# Reading a minibinder interface on a Leviviricetes coat protein

The target is a coat protein from Leviviricetes, a class of RNA bacteriophages. Its site combines strand residues with neighboring loops, offering hydrophobic side chains, exposed backbone and a lysine near the N-terminus.

Target sequence, possibly a single domain: MSFAKPLVINYAAGTKTLPMINQDSYGSEYYLRESTQEFRMKIRHSKETPTKTGSQMLRHNVELTRTVFGADGAADVVQQAYLIYRHGYRDDIDDAAELGASLTGLMVEARFQDLGAWLS

Starting 66-residue minibinder: DELAEYYIIAGRQLAKSYLENGLPEAEFRKIMEFLLKNFREDFGGEHQEVYDELQRLYQEALEAAQ

Backbone model:
Amino acid sequence: MSFAKPLVINYAAGTKTLPMINQDSYGSEYYLRESTQEFRMKIRHSKETPTKTGSQMLRHNVELTRTVFGADGAADVVQQAYLIYRHGYRDDIDDAAELGASLTGLMVEARFQDLGAWLS
Amino acid sequence: DELAEYYIIAGRQLAKSYLENGLPEAEFRKIMEFLLKNFREDFGGEHQEVYDELQRLYQEALEAAQ
């Protein structure tokens, strides 16, 4: 199983369907443009610089951006949420994924509301 | 799954983005060229009617914007 084409995300009371608009060996980009807003998902992978002892981290960024277009000279309103997930290049992928799943499982809508209220 | 049908849905959505929702022509061309290339990567020469329809959507959007 992999990231799907298209990506379908839940948003408000419905869904948004983002077709893939770009891809290379290190990632992909998905995009939906509506009349008053747009959504962009970027997935990027990279290899971090090895330490002097040869340890190396792999880095994975998943970024979702919503832009609400300004009218009559108003600025656009931009919201972003993204995840940075890092693990050793030799790590068991299934084992390392448990940490990412634990973080994302905690971060339901109520936790984002808490963050907005400056709670922690 | 019907990955070939995805390309038609994506093409229609991108054409609407360009014609109705202000997507600049340069970005529309870039994305449609990617969709055509990605279709060939997924299917090779299979589903030629779907590929042709994707090309038709692309060309018709450019002509309609004239």
């Amino acid at each position: 199983m992999s990231f799907a084409k298209p990506l379908v995300i839940n948003y408000a009371a419905g869904t948004k369907t983002l077709p893939m608009i770009n891809q290379d060996s290190y990632g992909s980009e998905y995009y939906l443009r509506e009349s008053t807003q747009e959504f962009r998902m970027k997935i990027r992978h990279s290899k971090e610089t090895p330490t002097k002892t040869g340890s190396q981290m792999l880095r994975h960024n998943v970024e979702l951006t919503r832009t609400v277009f300004g009218a009559d000279g108003a600025a656009d309103v931009v919201q972003q949420a993204y995840l940075i997930y890092r693990h050793g290049y030799r790590d068991d992928i299934d084992d390392a994924a448990e940490l990412g799943a634990s973080l994302t499982g905690l971060m339901v809508e109520a936790r984002f509301q808490d963050l907005g209220a400056w709670l922690s | 799954d019907e990955l070939a049908e995805y390309y038609i849905i994506a093409g229609r959505q991108l054409a609407k983005s360009y014609l109705e929702n202000g997507l600049p022509e340069a970005e529309f061309r870039k994305i449609m060229e990617f969709l055509l290339k990605n279709f060939r990567e997924d299917f090779g020469g299979e589903h030629q009617e779907v590929y042709d329809e994707l090309q038709r959507l692309y060309q018709e959007a450019l002509e309609a914007a004239q």

All structures and effects on binding here are computed, not measured. Each mutant edits the binder's running best, and its edits are dropped unless I say they carry forward.

## Polar contacts and the central patch

The first mutant changes Ser17 to Thr on helix 1 and Asn38 to Thr on helix 2. Ser17 hydrogen-bonds to the backbone of target Arg33, and Asn38 to target Lys5. The pair is predicted to bind far worse, with no reliable pose. Threonine's branching may disturb either bond.

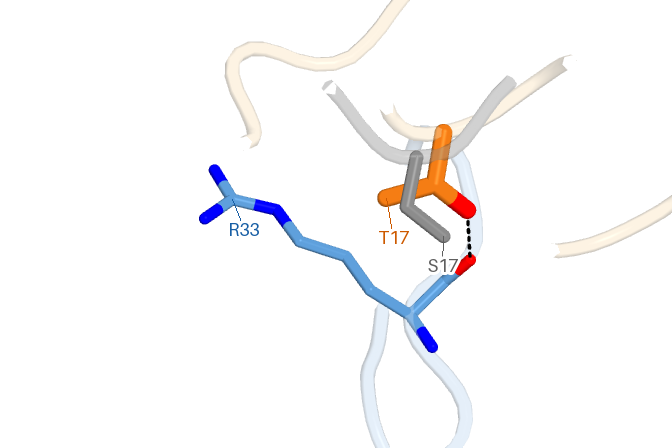
Ser17 to Thr near target Arg33, with the old side chain gray, the new one orange and target residues blue. These views use one predicted model apiece and draw its polar contacts as dashes; some don't hold up in repeat predictions, and the text doesn't count them.

Next come Ala10 to Glu and Phe34 to His. Ala10, on helix 1, rests against target Pro19, while Phe34, on helix 2, covers target Met20 through Gln23. This is expected to reduce affinity sharply, and the binder's placement becomes uncertain. Both edits add polarity where nonpolar packing is probably needed.

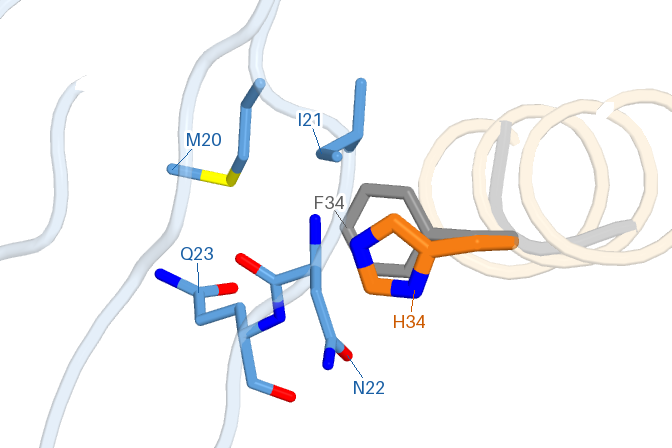
Phe34 to His, overlaid on the earlier pose, with target Met20, Ile21, Asn22 and Gln23.

Ala10 to Ile with Leu14 to Met alters the same alanine and a leucine that grazes target Pro19. The mutant underperforms in silico and has no dependable pose. Isoleucine may be too bulky here, though its effect isn't isolated.

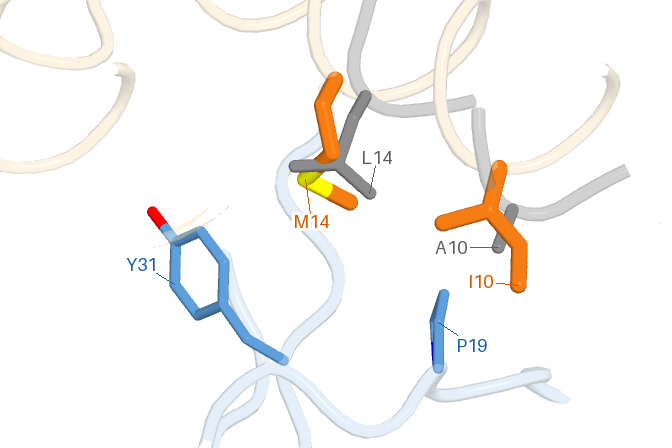
Ala10 to Ile and Leu14 to Met near target Pro19 and Tyr31.

Asn38 to Val, alone, replaces an amide bonded to target Lys5. It is predicted to be strongly deleterious, leaving no convincing complex. Valine's side chain cannot hydrogen-bond, and the earlier threonine is also short and branched, so the amide's reach and polarity probably matter.

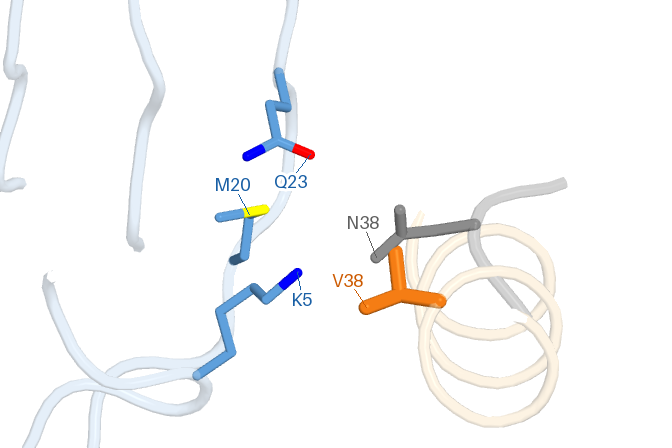
Asn38 to Val with target Lys5, Met20 and Gln23.

Ala10 to Val and Ile31 to Ser change residues lying against target Pro19 and Ile21, respectively. Predicted binding is far worse, and no clear pose emerges. Crowding by valine or lost packing with serine could be responsible.

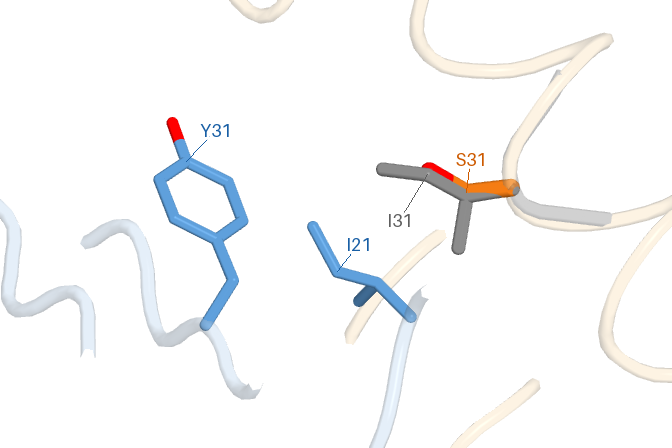
Ile31 to Ser, overlaid on the earlier pose, with target Ile21 and Tyr31.

Leu3 to Ser and Leu35 to Ala replace leucines that only brush target Lys5 and Met20, respectively. The mutant underperforms badly in silico and cannot be placed reliably. Such faint contacts don't explain that, but Leu35 may support the binder's own fold.

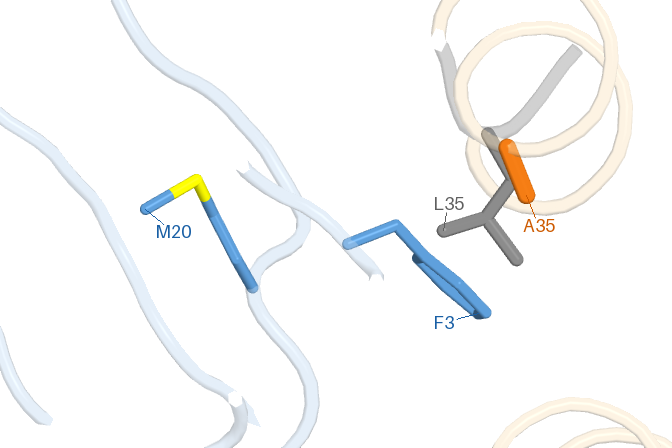
Leu35 to Ala with target Phe3 and Met20.

## Facing target Ile21 and the N-terminal loop

Leu3 to Glu and Ile31 to His revisit the light touch on target Lys5 and the packing against target Ile21. This mutant is predicted to bind far better, and both edits carry forward. Glu3 has no stable target contact, while His31 stays against Ile21. Binder Ala10 gains target Pro6, binder Asn21 bonds to the backbone of target Ser35, and binder Tyr6 loses its close packing. The binder may be settling differently, but neither edit alone can take credit.

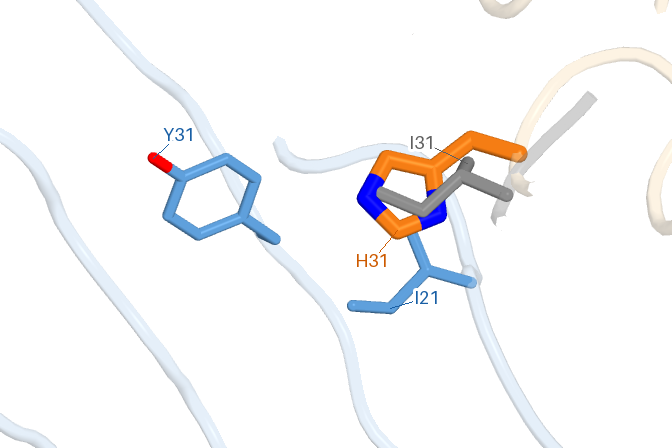
Ile31 to His with target Ile21 and Tyr31.

The next mutant combines Tyr6 to Leu, Leu14 to Met and His47 to Lys. Tyr6 now skims target Lys5 and Pro6, Leu14 sits on target Pro19, and loop residue His47 has no lasting target contact. The set is predicted to be neutral. Leu6 meets target Pro6 and Val8, Met14 keeps Pro19, and binder Tyr7 gains contacts with Lys5 and Pro6. Contacts lost by binder Gln13 and Asn21 may offset those gains.

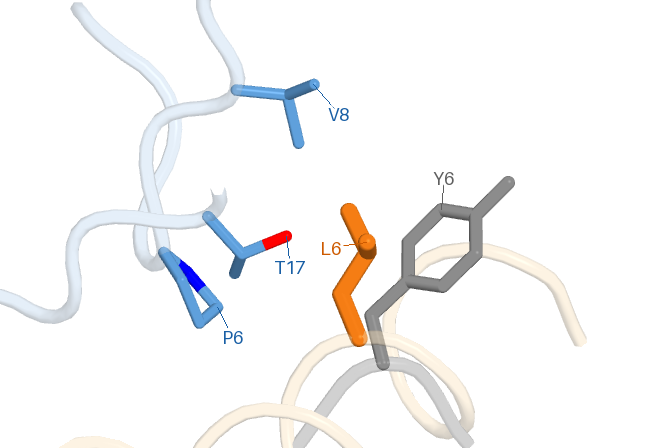
Tyr6 to Leu, with the old binder overlaid on the new pose, near target Pro6, Val8 and Thr17.

Tyr6 to Glu and His31 to Ser replace the rings beside target Pro6 and Ile21. They are expected to reduce affinity greatly, and the pose is unresolved. Both mutants containing Ser31 fare poorly, suggesting that serine is too small to cover Ile21, although neither tests it alone.

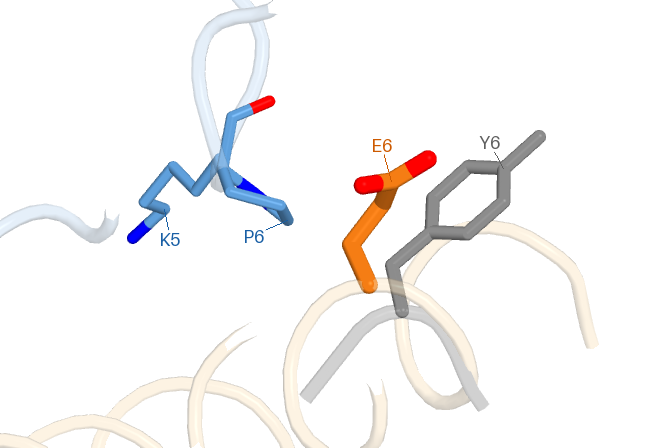
Tyr6 to Glu, overlaid on the earlier pose, with target Lys5 and Pro6.

Tyr6 to Leu and Leu14 to Met return, near target Pro6 and Pro19, now with Met32 to Phe at a helix 2 position lacking steady target contact. The combination is predicted to be beneficial and carries forward. The contact changes match those of the Lys47 version, which points to Phe32 as the useful difference. It doesn't engage the target, so it may act through the binder's internal packing.

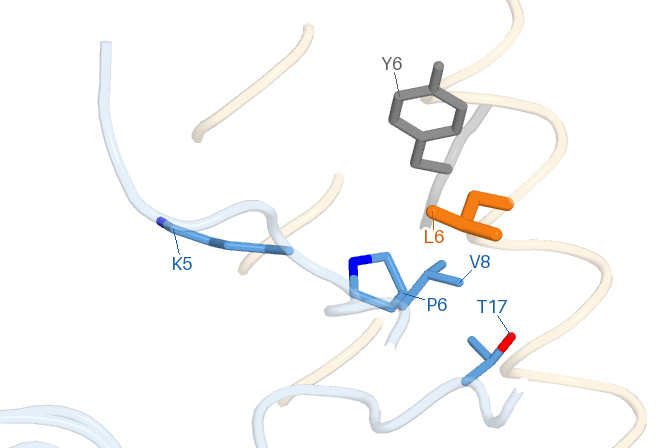
Tyr6 to Leu with target Lys5, Pro6, Val8 and Thr17.

## Across the two helices

Ala10 to Val comes with Gln13 to Lys. Ala10 contacts target Pro19, while Gln13 bonds to the backbone of target Thr17 and leans on target Leu32. The result is predicted to bind far worse. Val10 touches target Pro6 and Pro19, and Lys13 touches Thr17 without the bond. Binder Tyr7 also loses its hold on target Lys5, so valine may be wedging the helix away.

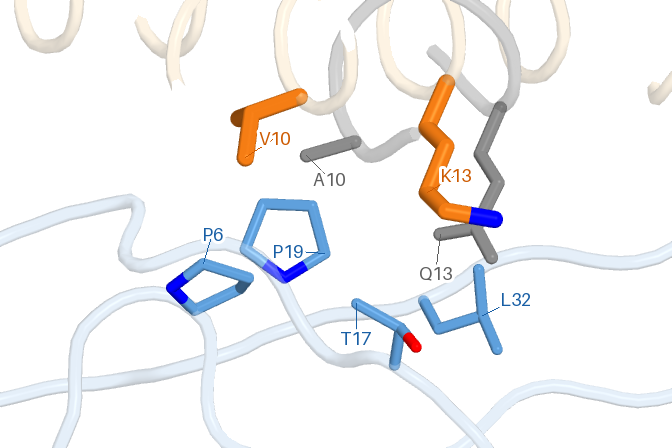
Ala10 to Val and Gln13 to Lys with target Pro6, Thr17, Pro19 and Leu32.

Leu6 to Trp, Tyr7 to Trp and His31 to Asn follow. Leu6 contacts target Pro6 and Val8, Tyr7 holds target Lys5 and Pro6, and His31 spans target Ile21 and Tyr31. In silico, the mutant underperforms. Trp6 keeps its partners, but Trp7 loses the bond to Lys5's backbone and Asn31 reaches only Ile21. Either loss could matter.

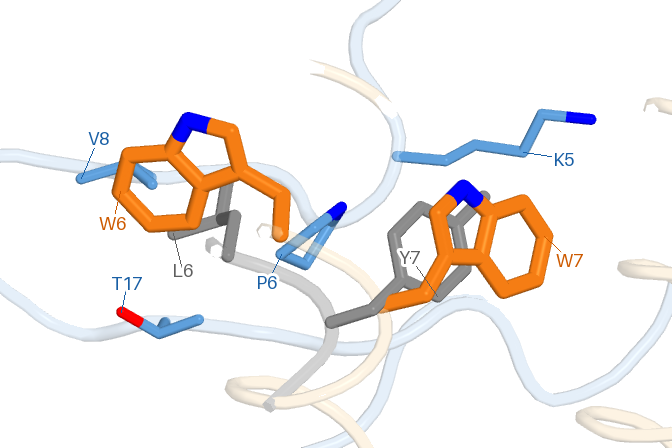
Leu6 to Trp and Tyr7 to Trp with target Lys5, Pro6, Val8 and Thr17.

His31 to Tyr swaps the ring against target Ile21 and Tyr31. Predicted affinity is about unchanged. The tyrosine keeps both contacts, and binder Glu41 gains a salt bridge to target Lys5. Either ring seems to cover this patch adequately.

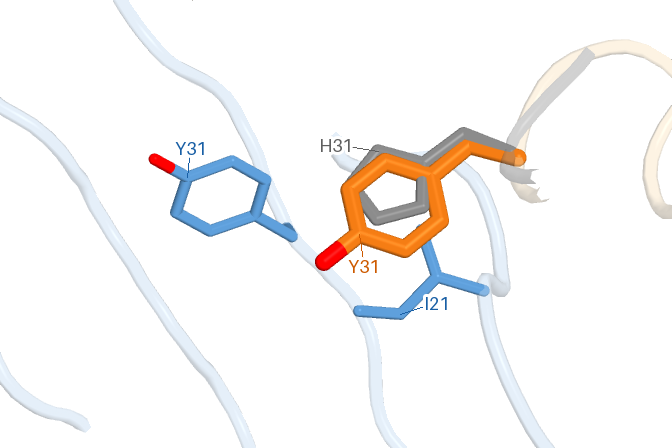
Binder His31 to Tyr with target Ile21 and Tyr31.

His31 to Tyr is then joined by Tyr7 to Asp and Phe34 to Asn, replacing the rings on target Lys5 and Pro6 and on target Met20 through Gln23. This is predicted to be highly deleterious. Asp7 disengages, and Asn34 retains only target Ile21, adding a bond to its backbone. Since His31 to Tyr alone is neutral, the lost aromatic surface is the likely cause.

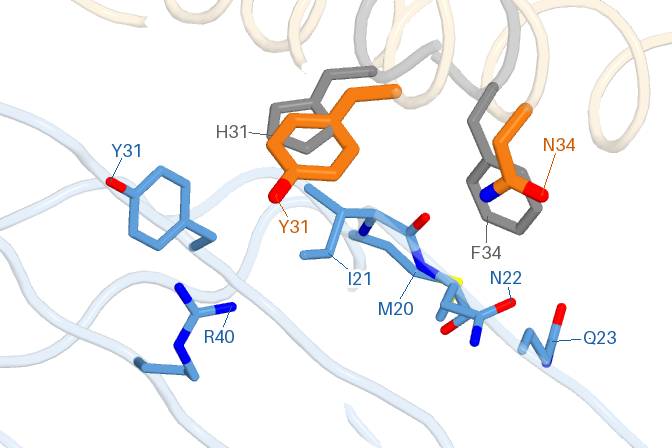
Phe34 to Asn and His31 to Tyr with target Met20 through Gln23, Tyr31 and Arg40.

Tyr7 to Phe and Phe34 to Leu change those same rings, alongside Leu35 to Asp, where leucine grazes target Pro19. The mutant is predicted to bind much worse and lacks a trustworthy pose. A missing hydroxyl, a smaller packing surface or a charge near the binder's core could each contribute.

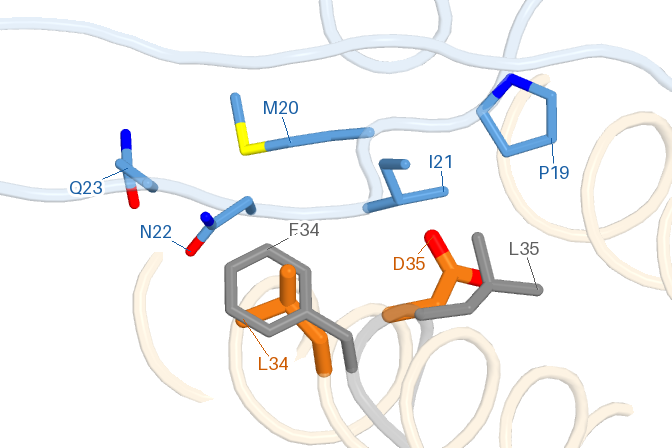
Phe34 to Leu and Leu35 to Asp with target Pro19 through Gln23.

## The edges of the site

Leu6 to Phe changes the contact with target Pro6 and Val8, while Glu41 to Asp and Asp42 to Glu alter acids that lightly touch target Lys5. Together they are expected to reduce affinity. Glu42 forms a salt bridge with Lys5, but Asp41 loses contact, Phe6 only skims the loop and binder Tyr7 loses its grip there. The bridge apparently cannot compensate.

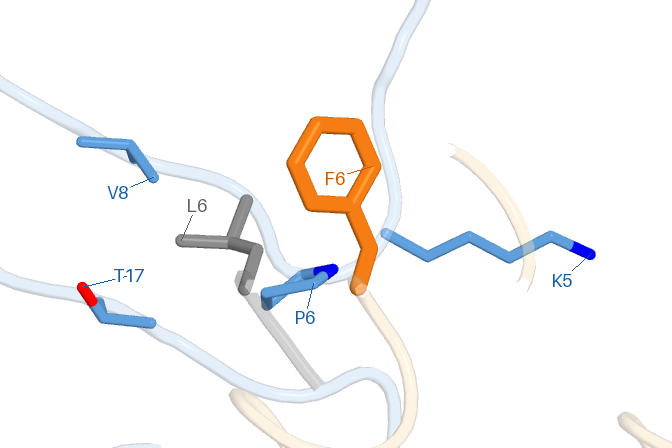
Leu6 to Phe with target Lys5, Pro6, Val8 and Thr17.

Gly22 to Asn edits a binder loop residue that just reaches target Arg33. It is predicted to be neutral. The contact stays marginal, and asparagine often tolerates glycine-like turn geometry, which may explain the result.

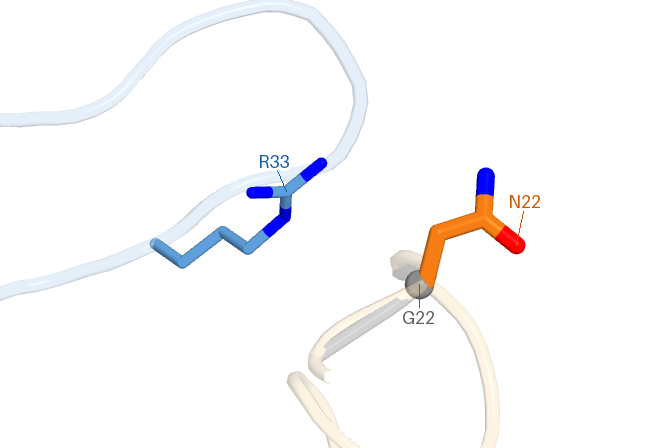
Gly22 to Asn with target Arg33.

Leu6 to Gly removes the side chain lying on target Pro6 and Val8. It outperforms the running best in silico and carries forward. Gly6 hardly meets the target, but binder Ile9 now packs against Pro6 and binder Gln13 regains target Pro19. Binder Tyr7 trades its packing and backbone bond for a hydrogen bond to target Lys5's side chain. Removing bulk may let these neighbors settle more favorably.

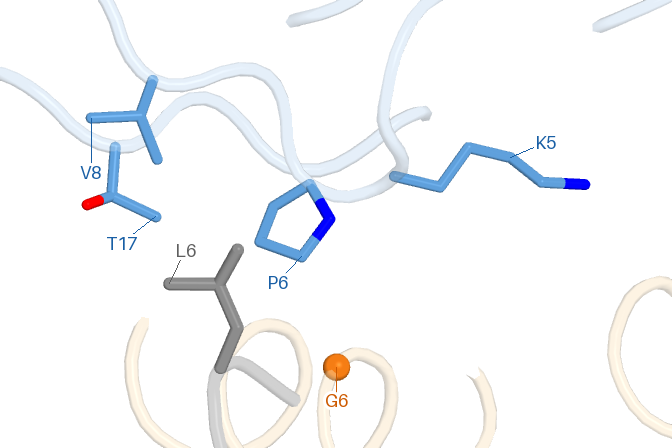
Leu6 to Gly with target Lys5, Pro6, Val8 and Thr17.

## The whole interface

The overall best carries Leu3 to Glu, Tyr6 to Gly, Leu14 to Met, Ile31 to His and Met32 to Phe. It has a confidently modelled interface and is predicted to bind far better than the start.

Final sequence: DEEAEGYIIAGRQMAKSYLENGLPEAEFRKHFEFLLKNFREDFGGEHQEVYDELQRLYQEALEAAQ

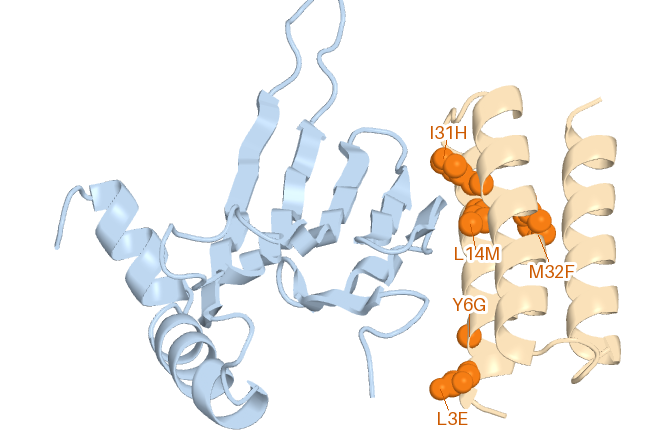
The final complex, with the target pale blue, the binder pale orange and side chains differing from the start as orange spheres.

On helix 1, the predictions favor small residues facing target Pro6 and Pro19: glycine at position 6 and alanine at 10, with Ile9, Gln13 and Met14 packing around them. On helix 2, they favor Phe34 across target Met20 through Gln23, and histidine or tyrosine at 31 against target Ile21 and Tyr31. Binder Phe32 appears to help indirectly.

Polar contacts flank that packing. Binder Tyr7, Asn38 and Asp42 offer target Lys5 a hydroxyl, an amide and a carboxylate, while binder Ser17 and Asn21 bond to the target backbone around Arg33 and Ser35.

The clearest thing to avoid is valine at binder position 38. On evidence from combined edits, the predictions also disfavor enlarging Ala10, putting serine at 31, and replacing Tyr7, Phe34 or Leu35.